The starting design was a 64-residue minibinder set against an archaeal Zn-ribbon domain-containing OB-fold protein.

Target sequence: MSGDPALHSRRSLTLRFDIPISRTKEFWDALREGRFVTTKCKECGNVAFPPQADCSRCMSSQFEWVDLGKEATLVTFTRVQITPASFVENDPYVIAIAEFKGGTKALAWLEGVEAEKAKPGMKVKVESRTSKEGNPYYVFVQA

Starting binder sequence: GLYEVSIRIVDRGEPPDSPDAEEIGIKMDVPSEETAEEFFVHLQQDIWLQNPDKRVSATLPFLN

Structure prediction before any mutation:
């Protein structure tokens, strides 16, 4: 049990998310209004992203919606190659993880910043976008 | 090191092994397995959030 936990964690990880659409709908509705929101546990105060009906820390189902704000600090980023090509609209593709006030992290595309100019600690902000299919999404841009 | 996250997206109501599933491969070169795992967790969450009417599963198989 204490030998090689890392070797046991390298097995293929498969997760299924079966979260009710109504909870994600509130997030997307808020984003269309220019708000970047998530759930805060009323019992332990955990602020998780994506929004959660059941707190991942204390398992409470009592939550409230809170505004994360749109400002964040870049934690890490990388260039990616995505297949099939039908899922790509821009070239090159940089994904990033950024940290919001309070420590909550989220991933998004990093737009408008060359990978060689991006740095951990750089200020970014969330901006909303609409895909060709009419679906909302969000990206990070340099603040 | 080189890593690839495989994402499988299936319409709700379809079996998990549906032949109509969309599959996305995301290749990255990151400095450590820990970084790859952090991207893996966030990628599956992000794709799930953007596909709320779908079933999403993700795999981080080893790459050399």
């Amino acid at each position: 049990m204490s030998g090689d936990p890392a070797l046991h964690s390298r097995r293929s990880l498969t997760l299924r998310f079966d979260i009710p659409i109504s909870r994600t709908k509130e997030f997307w509705d808020a984003l269309r209004e220019g708000r970047f929101v998530t759930t805060k546990c009323k019992e332990c105060g955990n602020v998780a992203f994506p929004p959660q009906a059941d707190c991942s820390r204390c398992m409470s189902s009592q939550f409230e919606w809170v505004d994360l704000g749109k400002e964040a600090t870049l934690v890490t980023f990388t260039r990616v190659q995505i297949t099939p090509a039908s899922f790509v609209e821009n070239d090159p593709y940089v994904i990033a993880i950024a940290e919001f006030k309070g420590g909550t992290k989220a991933l998004a595309w990093l737009e408008g910043v060359e990978a060689e100019k991006a740095k951990p600690g750089m200020k970014v902000k969330v901006e909303s976008r609409t895909s060709k299919e009419g679906n909302p999404y969000y990206v990070f841009v340099q603040a | 090191g080189l890593y690839e996250v495989s994402i499988r997206i299936v319409d709700r109501g379809e079996p998990p092994d549906s032949p109509d599933a969309e599959e996305i491969g995301i290749k990255m070169d990151v400095p450590s397995e820990e970084t790859a795992e952090e991207f893996f967790v966030h990628l599956q969450q992000d794709i799930w959030l953007q596909n709320p009417d779908k079933r999403v599963s993700a795999t981080l198989p080893f790459l050399n």

The binder's first helix lay across a largely hydrophobic surface, with Phe39, His42 and Leu43 gathered around target Leu107, and Trp48 and Leu49 near target Pro50. Its second strand made backbone hydrogen bonds from Gly25 and Lys27 to target Thr83 and Gln81. Every structure and effect reported here came from computational prediction rather than measurement. Each mutant was made from, and compared with, the best design up to that point, called the template.

The predicted effect of Ala58Val on binding was unfavorable. In the binder's third strand, alanine and valine alike only grazed target Leu13, Thr14 and Leu15, so the contacts did not explain the decline. The starting design remained the template.

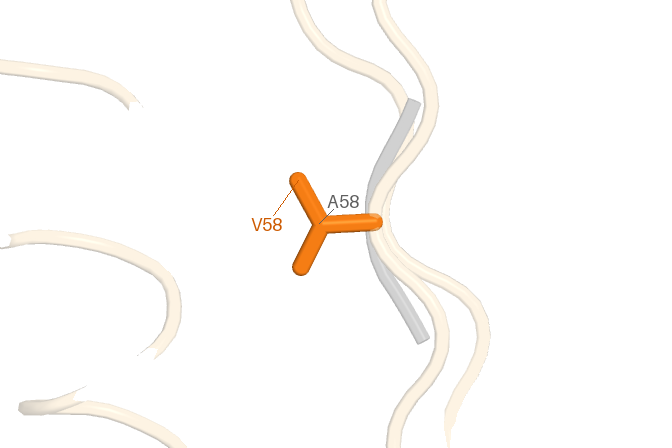
Ala58Val, with the old side chain in gray and the new in orange; target residues are blue in the close-ups, but none is near enough to appear here. These views use one predicted model apiece and draw its polar contacts as dashes; some don't hold up in repeat predictions, and the text doesn't count them.

With Asp46Tyr, the binder's modelled engagement with the target was enhanced. The helix aspartate had rested against target Leu107 and hydrogen-bonded to Tyr138. Tyrosine reached across target Leu107, Ala108, Trp109 and Tyr138 and bonded to the Tyr138 backbone, while binder Gln50 gained contact with target Tyr137. An aromatic ring probably suited this nonpolar patch better than a charge that is costly to bury. This mutant became the template.

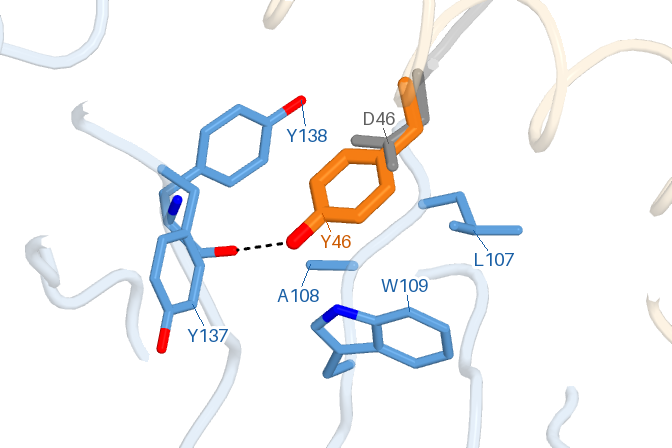
Asp46Tyr with target Leu107, Ala108, Trp109, Tyr137 and Tyr138.

Computed against the template, Ile26His came out flat for binding. This second-strand position traded contact with target Val80 for Ile82. Elsewhere, binder Glu4 and Lys27 picked up target Thr83 and binder Met28 met target Thr78, but binder Leu43 lost target Ile95. Gains and losses may have balanced, and the replacement was not kept.

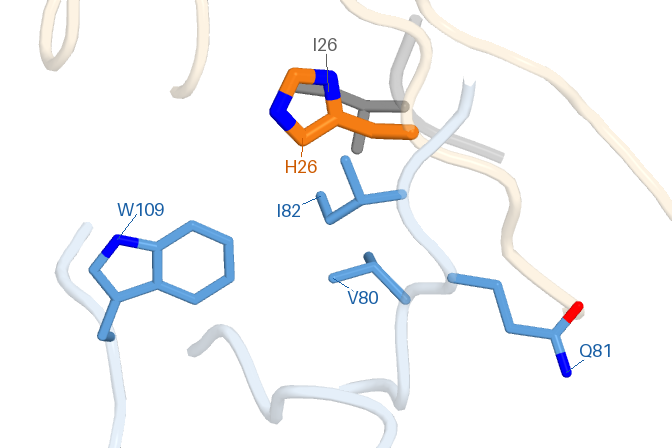
Ile26His with target Val80, Gln81, Ile82 and Trp109.

The predicted affinity of Ile47Tyr was an improvement over the template. Isoleucine at this helix position had made no consistent contact, whereas tyrosine lay against target Trp109. The added aromatic packing apparently outweighed losses at binder Gln44, which gave up a hydrogen bond to the backbone of target Leu15 and contact with Phe17. The template now carried both tyrosines.

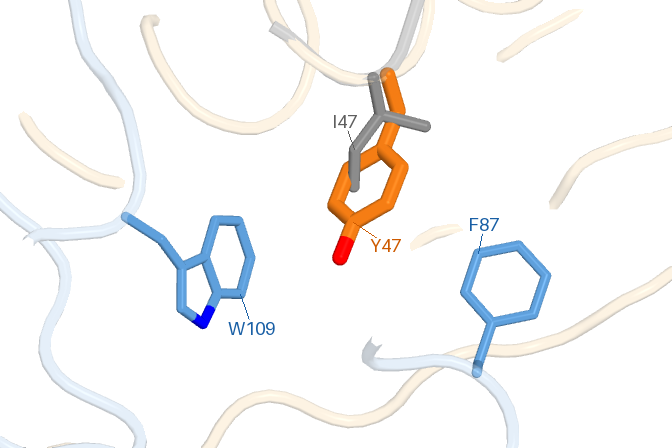
Ile47Tyr with target Phe87 and Trp109.

For Phe62Asn, expected binding to the target was steady. The phenylalanine, in the binder's C-terminal loop, had leaned on target Arg11. Asparagine kept that contact and added a hydrogen bond between the two backbones, suggesting that the ring was dispensable. The template was unchanged.

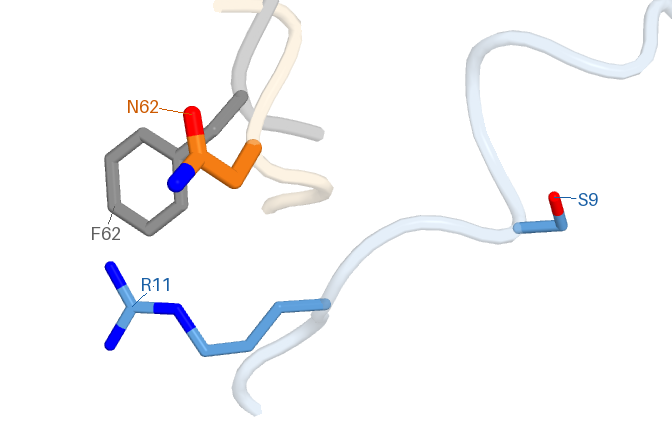
Phe62Asn with target Ser9 and Arg11.

Leu49Val amounted to a large downgrade in predicted binding. From the helix, leucine had nestled among target Phe27, Trp28, Phe49 and Pro50, with its backbone hydrogen-bonded to Trp28. Valine retained only Phe27 and Pro50. Binder Gln50 also lost target Trp28, and binder Pro52 shifted from target Thr24 to Ile21. Valine is shorter and less suited to a helix, and it probably could not fill this aromatic pocket. Leucine stayed.

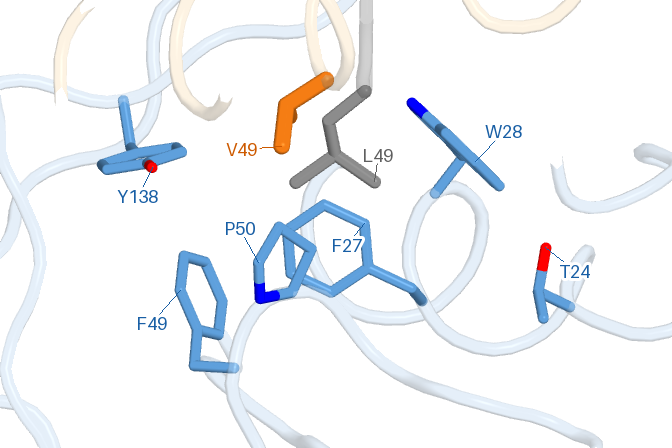
Leu49Val with target Thr24, Phe27, Trp28, Phe49, Pro50 and Tyr138.

Lys27Leu had essentially no computed effect on binding and was set aside. Both residues paired the binder's second strand with target Gln81 through the backbone, an interaction that needs no particular side chain. Leucine also rested against Gln81, to no evident benefit.

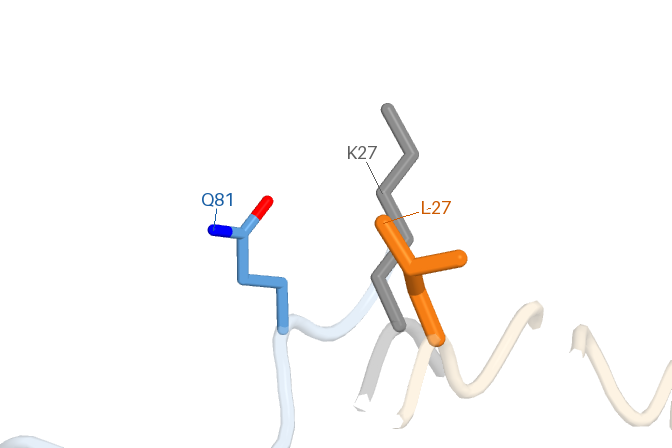
Lys27Leu beside target Gln81.

When the binder took on Asn51Trp, its predicted engagement was impaired. Asparagine, in the loop after the helix, had only brushed target Phe17, and tryptophan found no lasting partner. So small a change in contacts left the result unexplained, although the bulky ring may have disturbed the loop. The template kept asparagine.

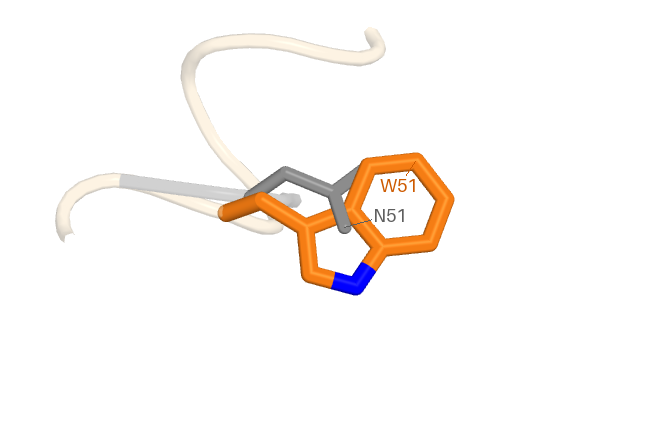
Asn51Trp, with no target residue near enough to be drawn.

Set against the template, Ile24Trp left computed binding about level. Isoleucine in the second strand had sat against target Phe87, while tryptophan merely skimmed Ile82 and Thr83. New contacts from binder Glu4 and Lys27 to target Thr83, and a hydrogen bond from binder Tyr47 to target Trp109, may have compensated. The replacement was not carried forward.

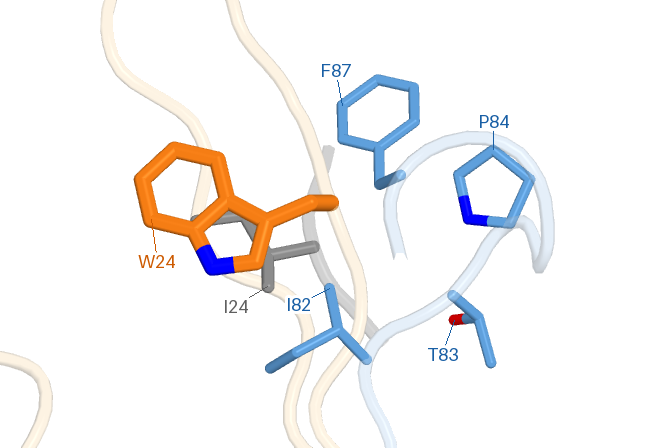
Ile24Trp with target Ile82, Thr83, Pro84 and Phe87.

In modelled affinity, Glu37Ala showed no real departure from the template. The helix glutamate had lain against target Arg11 and formed a salt bridge with it. Alanine lost both interactions, while binder Pro52 gained target Ile21. The bridge probably contributed little, as is common for charge pairs that compete with water. Glutamate was retained.

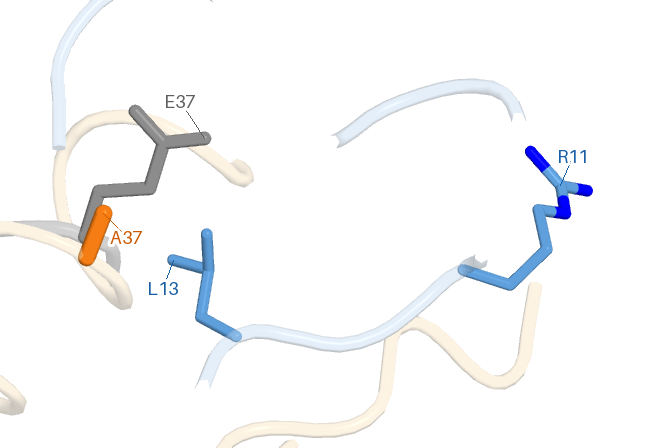
Glu37Ala with target Arg11 and Leu13.

For Asn64Ala, predicted binding held steady. The binder's last residue had touched target His8 and hydrogen-bonded to it, and alanine made no persistent contact. Chain ends are often mobile, which may be why the loss mattered so little. The template stayed as it was.

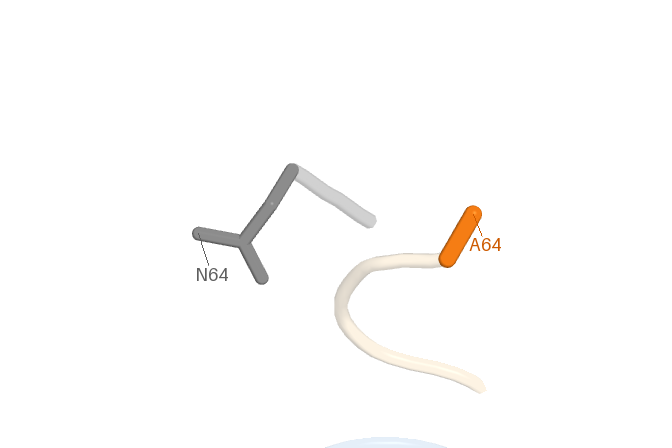
Asn64Ala, with the old binder laid onto the new pose and no target residue close enough to show.

Gln44Asn was a neutral replacement for computed binding and was not adopted. The helix glutamine had run along target Leu13, Thr14 and Leu15, bonding to the Leu13 backbone. The shorter asparagine bonded to the Leu15 backbone instead and touched Leu15 and Phe17, while binder Gln45 also gained target Phe17. Either amide seemed able to find a backbone partner along this stretch.

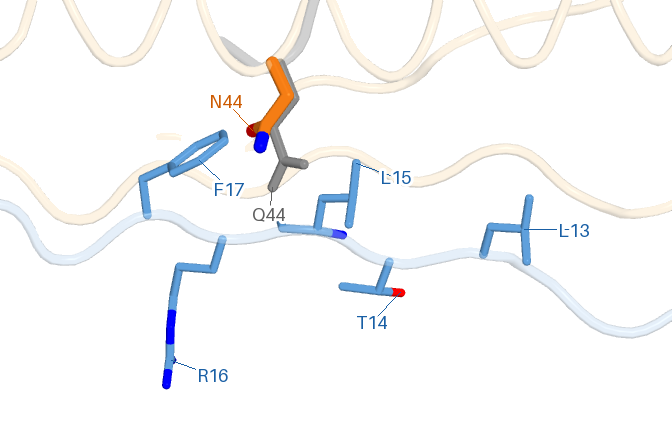
Gln44Asn with the target segment from Leu13 to Phe17.

The modelled effect of Ile26Trp on binding was unfavorable. Tryptophan kept the isoleucine's contacts with target Val80 and Ile82 and extended to Ile95 and Trp109, so lost contacts could not account for the result. Since the smaller histidine had been tolerated here, the indole may have crowded the space between binder and target. Isoleucine remained.

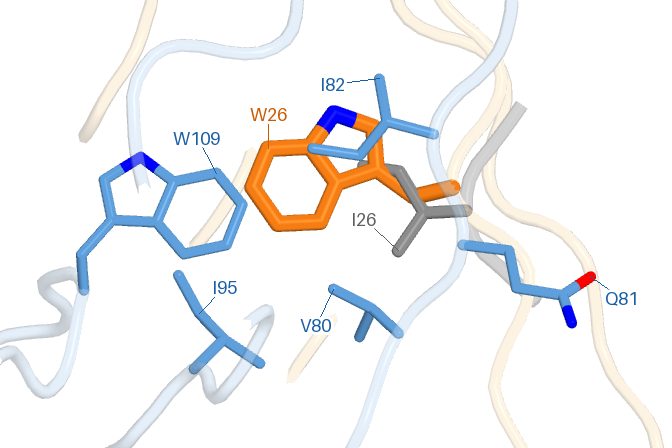
Ile26Trp with target Val80, Gln81, Ile82, Ile95 and Trp109.

With Leu60Asp, the binder's expected engagement weakened. Leucine had joined the third strand to target Arg11 through a backbone hydrogen bond. Aspartate scarcely reached target Arg10 and Arg11, and binder Phe62 lost its hold on Arg11 too. Aspartate is a poor strand former and may have loosened the pairing despite the positive charges nearby. The replacement was dropped.

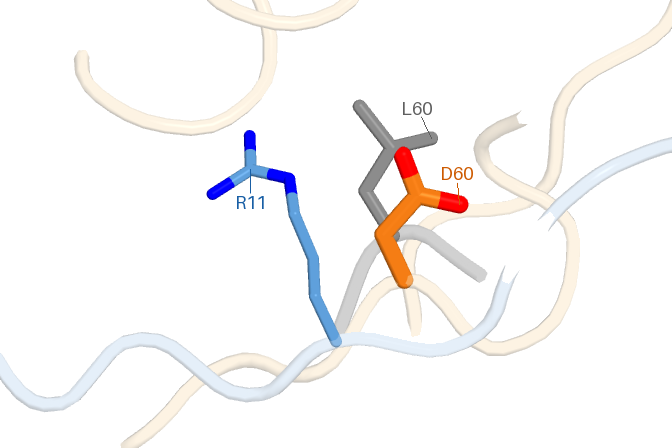
Leu60Asp beside target Arg11.

Computed against the template, Lys27Ile was flat for binding and was not kept. The backbone hydrogen bond to target Gln81 survived, as it had with leucine, supporting the inference that this binder position worked mainly through its main chain.

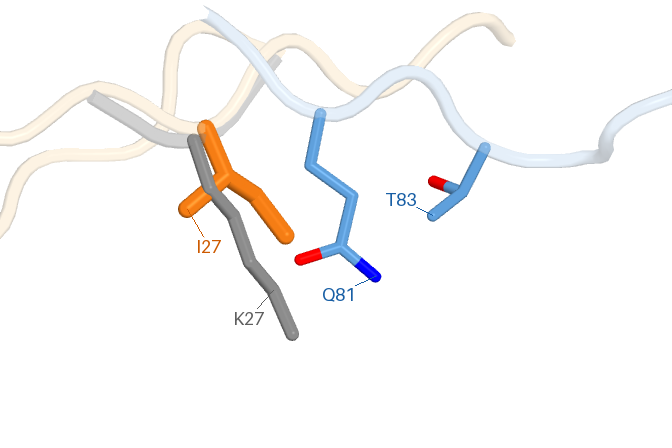
Lys27Ile with target Gln81 and Thr83.

For Phe62Tyr, predicted binding was about the same. Tyrosine preserved the loop's packing against target Arg11, added a backbone hydrogen bond to it and reached target Leu13. With phenylalanine, asparagine and tyrosine all faring alike, the position appeared permissive, and the template kept phenylalanine.

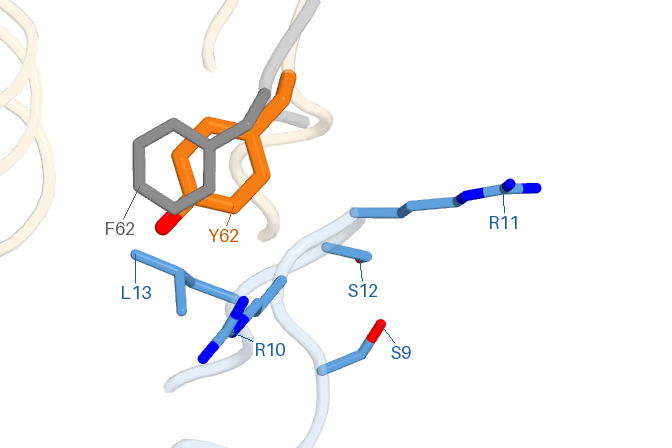
Phe62Tyr with the target segment from Ser9 to Leu13.

The best design overall carried Asp46Tyr and Ile47Tyr. It was predicted to bind far better than the starting design, and its interface was modelled with confidence.

Final binder sequence: GLYEVSIRIVDRGEPPDSPDAEEIGIKMDVPSEETAEEFFVHLQQYYWLQNPDKRVSATLPFLN

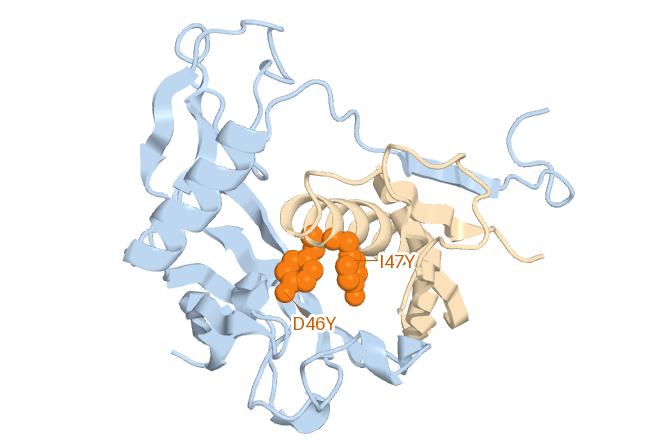
The whole final complex, with the target in pale blue, the binder in pale orange and the changed side chains, Tyr46 and Tyr47, as orange spheres.

The predictions favored a binder whose helix covered the target's hydrophobic surface with large side chains. That meant tyrosine at binder position 46 against target Leu107, Trp109 and Tyr138, tyrosine at 47 against target Trp109, and leucine at 49 among target Phe27, Trp28, Phe49 and Pro50. Binder Phe39, His42, Leu43 and Trp48 also made broad contact, though they were never varied. On either side, the modelled interface used backbone pairing, from binder Gly25 and Lys27 to target Thr83 and Gln81, and from binder Ala58 and Leu60 to target Leu13 and Arg11. Binder position 44 accepted either amide, and positions 24, 27, 37, 62 and 64 tolerated the replacements tried without gaining from them. Above all, the predictions argued against shortening binder Leu49 to valine, and they also disfavored tryptophan at 26 or 51, valine at 58 and aspartate at 60.